The starting design is a minibinder of 63 residues, folded into three helices that lie against an HU family DNA-binding protein from Bacteroidaceae. Every structure here is predicted, and every statement about binding is inferred from those models rather than measured.

Target sequence: MNGEEFLSLLSEKTKCDGKETARMVSCLTEMIIGGLQDGKSVSLHGLGTFEVRKKLERIVVNPSTGKRTLFPPKLVVGFRPSVSLKEKVGVVSDKK

Starting design: SSSELKKLAKKTIEAAEEGDREKAIKYFSEFIKELEKEEMVEIIIYLTGYLFGEISLQLLLNN

Co-folded model of the target and the binder:
Amino acid sequence: MNGEEFLSLLSEKTKCDGKETARMVSCLTEMIIGGLQDGKSVSLHGLGTFEVRKKLERIVVNPSTGKRTLFPPKLVVGFRPSVSLKEKVGVVSDKK
Amino acid sequence: SSSELKKLAKKTIEAAEEGDREKAIKYFSEFIKELEKEEMVEIIIYLTGYLFGEISLQLLLNN
């Protein structure tokens, strides 16, 4: 499901205005990213915890030439689902 | 109710626009609780995936 399809589904199911639901999700995305960039974890009730993980700098040596390539550190997002969310996923799977 | 969902969405947006991260999280958490009350489980699951994807993309673009 792409973002446009999701936002349409959210608006349809909640009967909220499409522009408002899109704005709300956009605001939340920016807010969560801001918290992560400040070095904080962001926990949302019923969903889980978003956290940033730092992939460490790596040096790879070319065995043929001896050349060293530096892969700089970067940020990645991690997500730990709540118990409540894991249970919800199980319920949806069972409704086939 | 959809009326409560609309109200919570507006409060979340207003708090975020004021820069009040904690208040925005509080109202959004109430929005999630209302989705649970209305038994909109599929929406909660899709919302989670959408947020994770968007956050991952934005962090990638900023590295």
């Amino acid at each position: 499901m792409n973002g446009e399809e999701f936002l349409s589904l959210l608006s349809e199911k909640t009967k909220c205005d499409g522009k408002e639901t899109a704005r709300m999700v956009s605001c939340l995305t920016e807010m969560i990213i801001g918290g992560l960039q400040d070095g904080k974890s962001v926990s949302l009730h019923g969903l889980g915890t978003f956290e940033v993980r730092k992939k460490l700098e790596r040096i790879v040596v070319n065995p043929s030439t001896g050349k060293r390539t530096l892969f700089p550190p970067k940020l990645v997002v991690g997500f730990r689902p709540s118990v409540s969310l894991k249970e919800k996923v199980g319920v949806v799977s069972d409704k086939k | 109710s959809s009326s409560e969902l609309k109200k919570l969405a507006k409060k979340t947006i207003e708090a975020a626009e004021e820069g009040d991260r904690e208040k925005a999280i509080k109202y959004f958490s109430e929005f999630i609780k209302e989705l649970e009350k209305e038994e909109m489980v599929e929406i909660i699951i899709y919302l989670t995936g959408y947020l994770f994807g968007e956050i991952s993309l934005q962090l990638l673009l900023n590295n």

Binder helices 1 and 2 cover target Met24, Leu28 and Met31, with salt bridges nearby. Helix 3 runs along a hydrophobic surface, from target Phe6 and Leu9 to Ile32, Phe50, Val77 and Phe79. The binder's last residue, Asn63, hydrogen-bonds to the backbone of target Leu75.

The first variant, Arg21Tyr with Tyr46Leu, leaves predicted binding about the same. In helix 2, tyrosine keeps the contact with target Met31 but gives up Gly35 and the salt bridge to Asp38. It also removes a positive charge near target Lys40, which may compensate. In helix 3, Leu46 holds target Met1 and Phe6 but not Leu9. Neither change is kept.

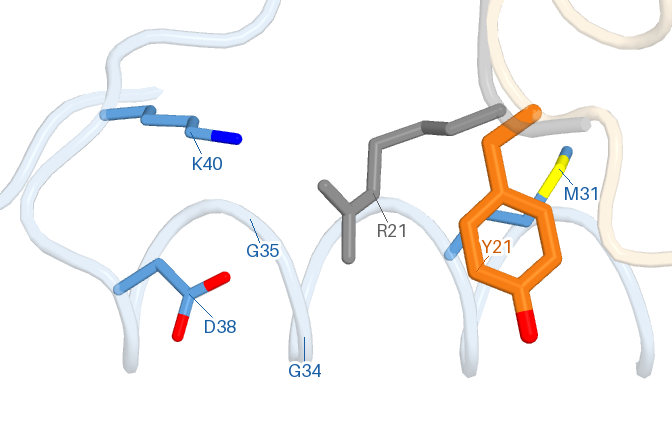
Arg21Tyr beside target Met31, Asp38 and Lys40, with the old side chain gray, the new one orange and target residues blue. Each close-up shows one of several predicted models, with close polar atoms joined by dashes; the text goes by what most predictions agree on, which may be fewer bonds.

Ile45Leu with Glu54Ala, both in helix 3, matches the starting design in silico and is set aside. Position 45 trades target Val89 and Val92 for Leu85, which binder Thr48 stops touching. Position 54 only grazes target Thr29 with either side chain.

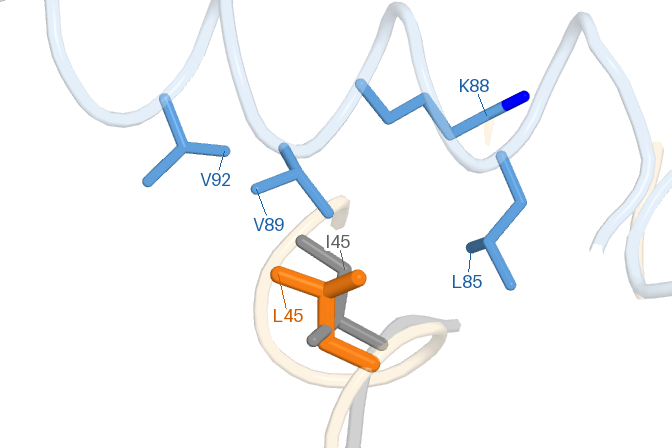
Ile45Leu among target Leu85, Val89 and Val92.

Pairing Tyr46Leu with Asn62Tyr is expected to leave affinity unchanged. Leu46 again loses target Leu9, while Tyr62, at the end of helix 3, rests on target Gln37, which asparagine hardly reaches. The starting design stays.

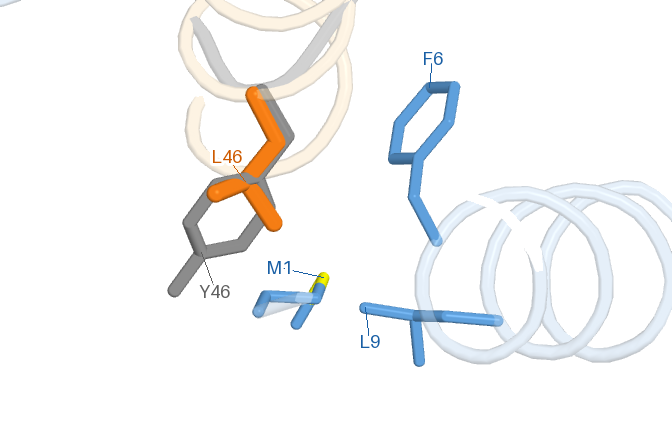
Tyr46Leu beside target Met1, Phe6 and Leu9.

Phe52Trp with Leu59Lys is predicted to weaken binding greatly and is dropped. Originally, Phe52 sits against target Phe50, Val77 and Phe79, and Leu59 against Val76 and Val77. The variant cannot be placed reliably. An oversized ring or a new charge on these hydrophobic strands could be responsible, but this pair cannot distinguish them.

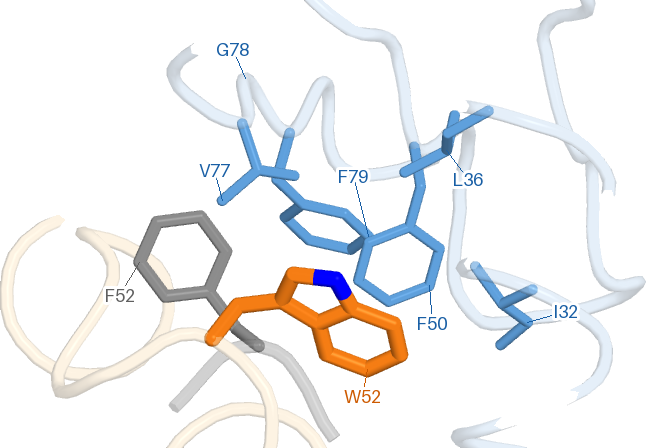
Phe52Trp, overlaid on the earlier design's pose, near target Phe50, Val77 and Phe79.

Glu42Ile makes no appreciable difference to predicted binding and is not adopted. Neither side chain at this helix 3 position touches the target consistently, so the added hydrophobic surface apparently goes unused.

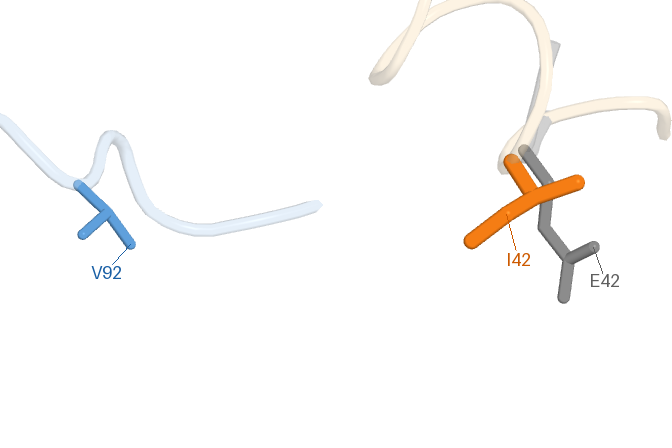
Glu42Ile with target Val92.

Leu47Met with Leu59Lys performs like the starting design in silico and is not retained. Methionine keeps target Phe6 and adds Leu10. Lysine keeps target Val77 but loses Val76, and binder Asn63 loses its hydrogen bond. Since Lys59 is tolerated here, tryptophan at 52 becomes the likelier cause of the earlier large loss.

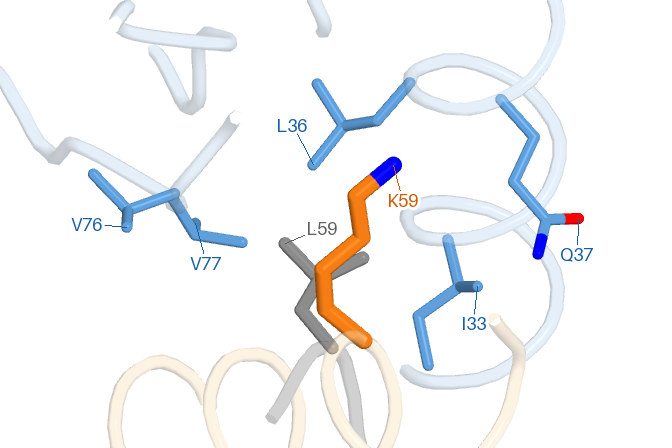
Leu59Lys near target Gln37, Val76 and Val77.

Glu36Tyr with Thr48Ala is predicted to boost binding. In helix 2, tyrosine gives up the salt bridge to target Lys88 but still lies against that residue, and it now touches Gly46 and hydrogen-bonds to its backbone. Ala48 retains target Leu47 and Phe79 without Leu85, and binder Leu51 reaches target Phe50. A closer fit may outweigh the hydrogen bonds lost by binder Lys6 and Asn63, though neither change can be credited alone. This becomes the best design so far.

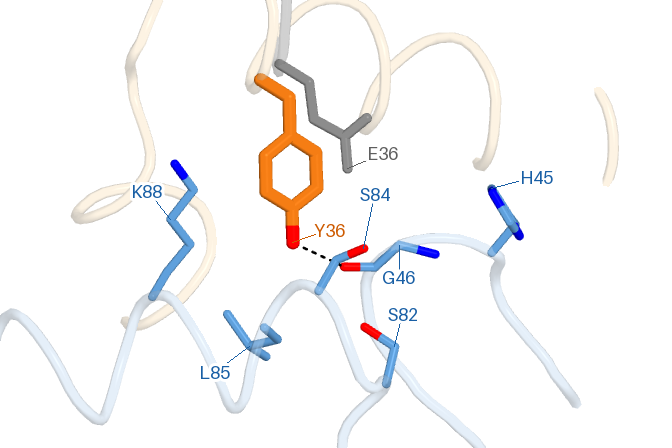
Glu36Tyr among target Gly46, Ser84, Leu85 and Lys88.

Adding Leu5Phe and Ile43Leu is expected to enhance affinity, and both are carried forward. Phe5, in helix 1, offers a broader surface to the same target residue, Thr14. Leu43, in helix 3, keeps target Leu9 and Lys13 and adds Leu10, which binder Phe31 now also meets. Together they seem to fill this hydrophobic patch more fully.

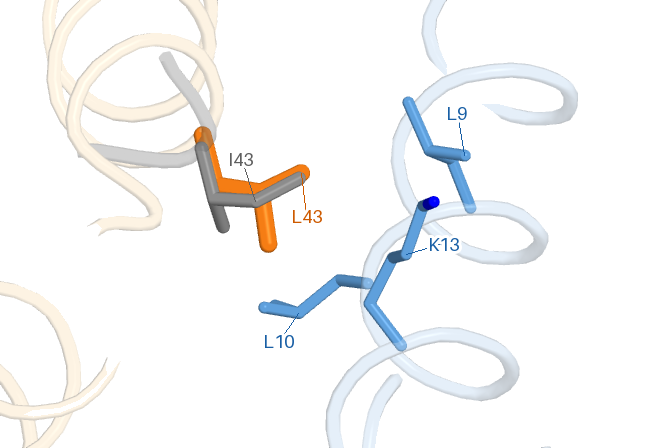
Ile43Leu against target Leu9, Leu10 and Lys13.

Ile55Val is level in silico with the best design so far and is not kept. In helix 3, valine retains target Ile32, Ile33 and Val77, losing Phe50 but gaining Thr29. A slightly smaller branched hydrophobic residue appears to serve equally well.

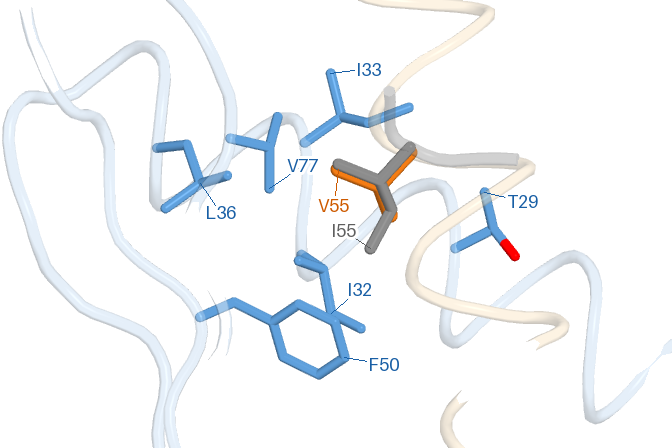
Ile55Val among target Thr29, Ile32, Ile33, Phe50 and Val77.

With Leu60Val, predicted affinity holds steady. Neither residue, late in helix 3, makes lasting contact with the target, and a new contact between binder Leu59 and target Gln37 brings no evident benefit. Leucine stays.

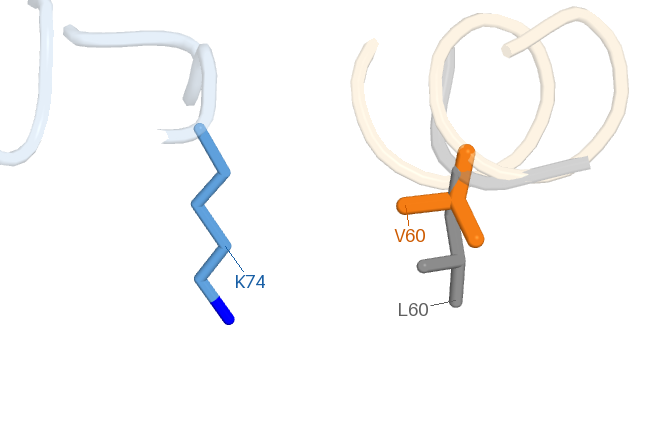
Leu60Val with target Lys74.

Phe28Lys is predicted to diminish binding sharply and is rejected. The helix 2 phenylalanine lies against target Met24, Leu28 and Leu44. Lysine reaches Met24 and Leu28 only, and binder Thr12 and Ala16 lose contact with target Leu28 and Met31, respectively. The likely cost is replacing a broad nonpolar ring with a charge in hydrophobic surroundings.

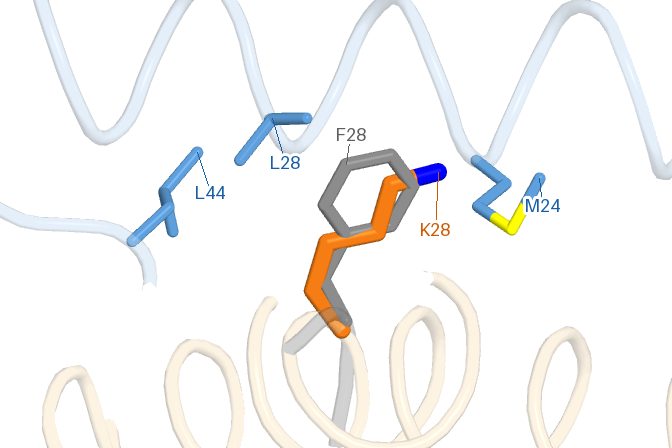
Phe28Lys against target Met24, Leu28 and Leu44.

Phe31Glu with Ile55Phe underperforms severely in silico and is discarded. Beforehand, Phe31 in helix 2 touches target Leu10 and Met24, while Ile55 fits among target Ile32, Ile33, Phe50 and Val77. No dependable bound arrangement emerges for the variant. Burying a carboxylate, crowding the pocket with a ring, or both could explain this.

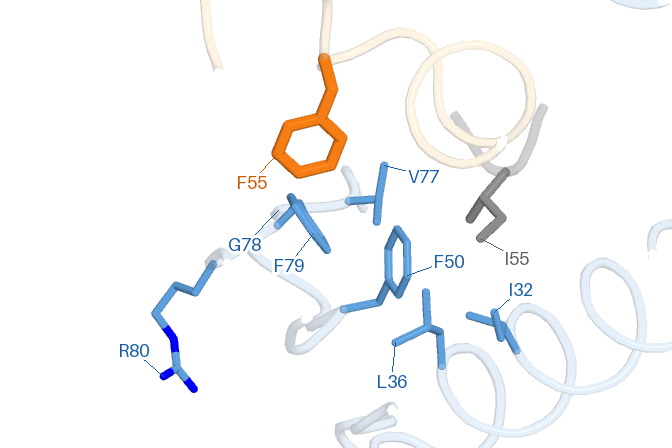
Ile55Phe, overlaid on the earlier design's pose, near target Ile32, Phe50 and Val77.

Ala48Gln with Asn62Thr has no clear effect on expected affinity, so neither is adopted. Glutamine touches target Leu47 as well as Phe79, and position 62 still only brushes target Gln37. Position 48 therefore does not seem to require a very small residue.

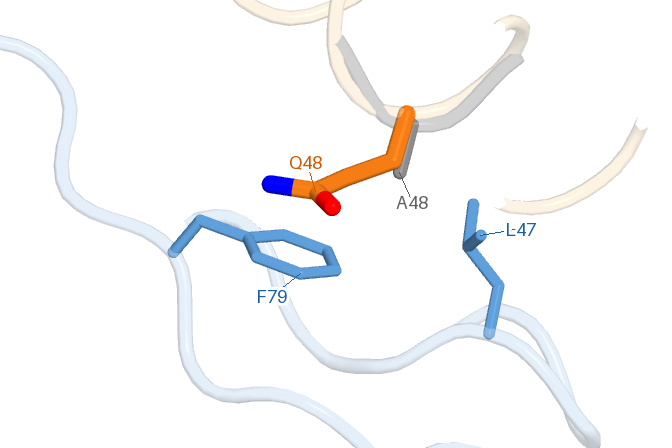
Ala48Gln beside target Leu47 and Phe79.

Leu47Tyr with Ser56Leu, both in helix 3, is expected to reduce affinity greatly and is dropped. Tyr47 keeps target Phe6 and adds Val25, while Leu56 settles on target Val77, which serine scarcely reaches. Binder Thr12 loses target Leu28. These contacts do not explain so large a loss, although the extra bulk may strain the fit.

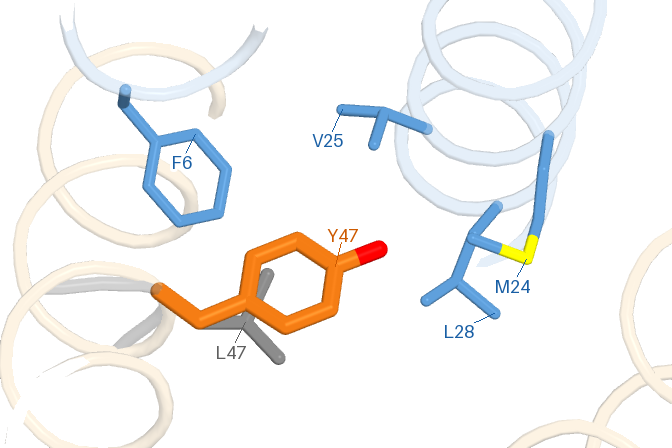
Leu47Tyr among target Phe6, Met24, Val25 and Leu28.

Ile13Leu with Ile44Ser is predicted to weaken binding and is not kept. Leu13, in helix 1, preserves the contacts with target Glu20, Arg23 and Met24. In helix 3, Ile44 rests on target Leu85, whereas serine only skims Leu47 and Leu85. A small polar group between these leucines is the more plausible cause, though it is not tested alone.

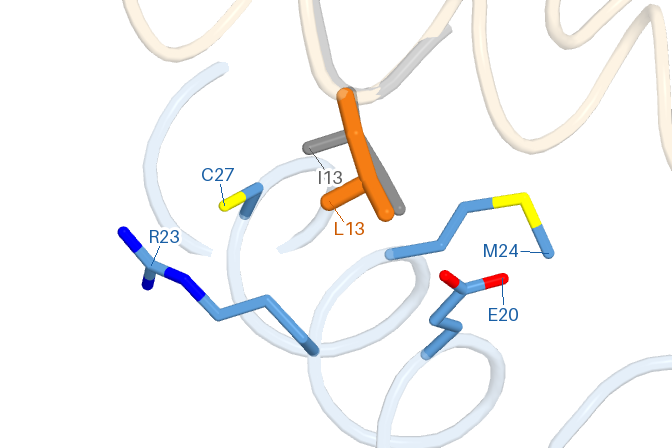
Ile13Leu beside target Glu20, Arg23 and Met24.

Tyr46Phe leaves modelled binding essentially where it was. The ring keeps target Phe6 and Leu9 and loses Met1, suggesting that the hydroxyl contributes little. Tyrosine remains.

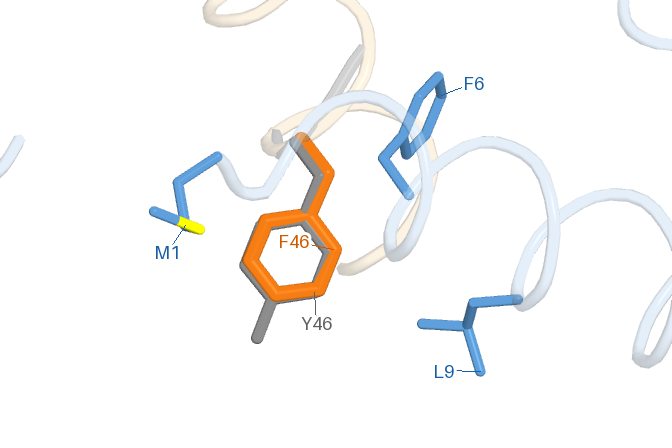
Tyr46Phe beside target Met1, Phe6 and Leu9.

Ile44Leu ties in silico with the best design so far, and isoleucine is retained. Like serine, leucine makes only glancing contact with target Leu47 and Leu85. If position 44 contributes to the loss in the serine variant, hydrophobic character probably matters more than the particular contact with Leu85.

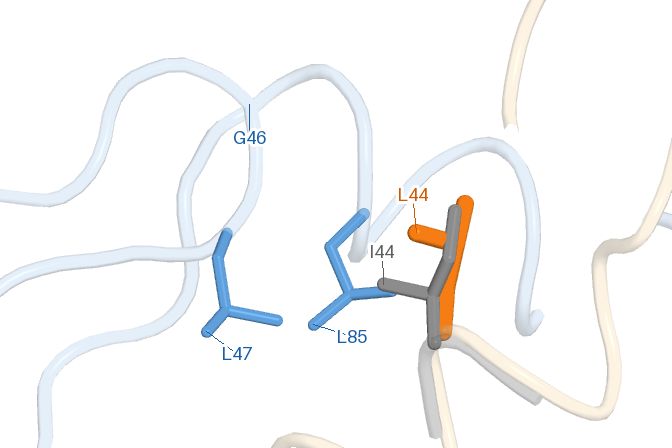
Ile44Leu near target Gly46, Leu47 and Leu85.

Asn63Gln is predicted to strengthen binding and is carried forward. The terminal residue keeps its hydrogen bond to the backbone of target Leu75 and now also nestles against that residue, as does binder Leu59. The extra methylene may provide the reach to do both. Farther away, binder Leu51 gains target Leu28 as binder Thr12 loses it.

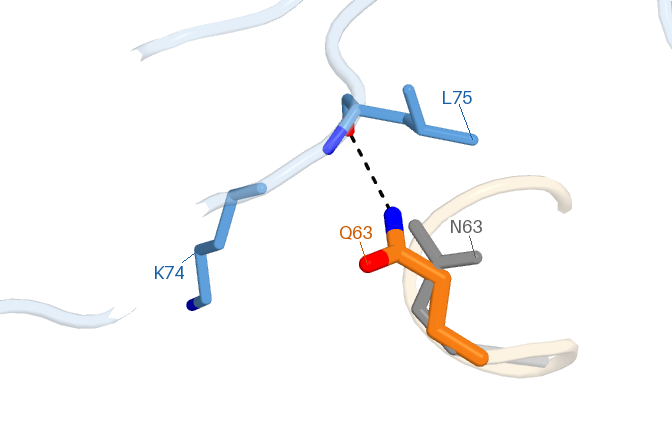
Asn63Gln beside target Lys74 and Leu75.

Met40Tyr with Ile55Asp underperforms in silico by a wide margin and is rejected. Tyr40, in the loop before helix 3, keeps target Lys13 and adds a hydrogen bond to its backbone. Asp55 loses the whole hydrophobic pocket that isoleucine occupies, and binder Leu57 takes over target Ile32 and Ile33. This suggests that helix 3 shifts to avoid burying the charge.

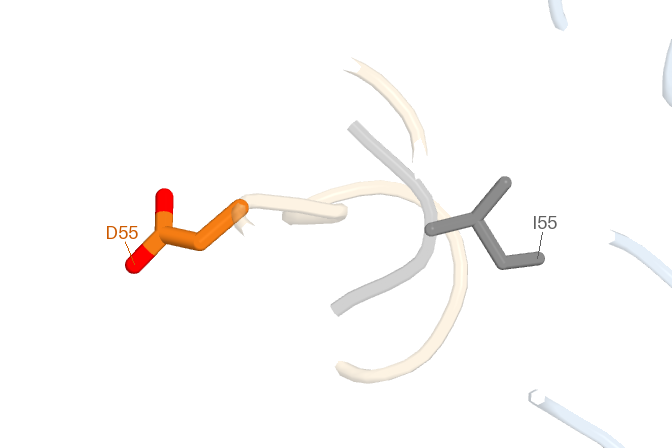
Ile55Asp, with the old binder overlaid on the new pose and no target residue near enough to draw.

The best design overall carries Leu5Phe, Glu36Tyr, Ile43Leu, Thr48Ala and Asn63Gln. It far outperforms the starting design in silico, and its interface is predicted with confidence.

Final design: SSSEFKKLAKKTIEAAEEGDREKAIKYFSEFIKELYKEEMVELIIYLAGYLFGEISLQLLLNQ

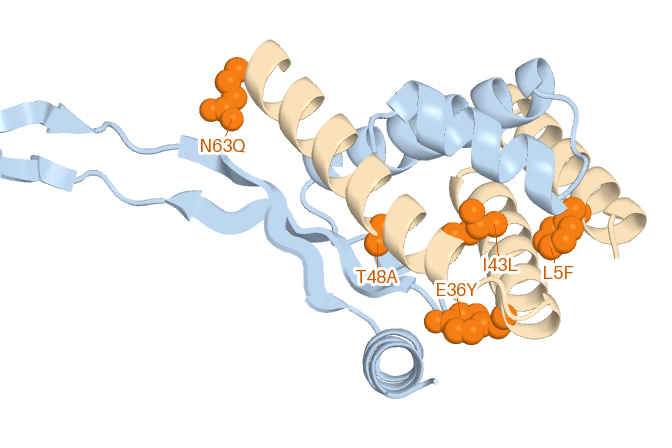
The final complex, with the target pale blue, the binder pale orange and side chains that differ from the start as orange spheres.

Against this target, the predictions favor an extended hydrophobic face with well-matched side-chain sizes. Binder Phe28 and Phe31 cover the region around target Met24, Phe52 lies on target Val77 and Phe79, and isoleucine or valine at 55 fits beside target Ile32 and Ile33. Leucine or methionine suits position 47, and isoleucine or leucine suits 44. Around this core, the models favor Phe5 together with Leu43, Tyr36 together with Ala48, and Gln63, with Tyr36 and Gln63 each combining packing with hydrogen bonding to the target's backbone.

Binder positions 21, 42, 45, 46, 54, 60 and 62 tolerate the changes tried without predicted gain. The clearest thing to avoid is charge in the core, shown by lysine at 28 and suggested by acids at 31 and 55. Paired changes also caution against serine at 44 and extra bulk at 47, 52, 55 or 56, even where a larger side chain adds contacts.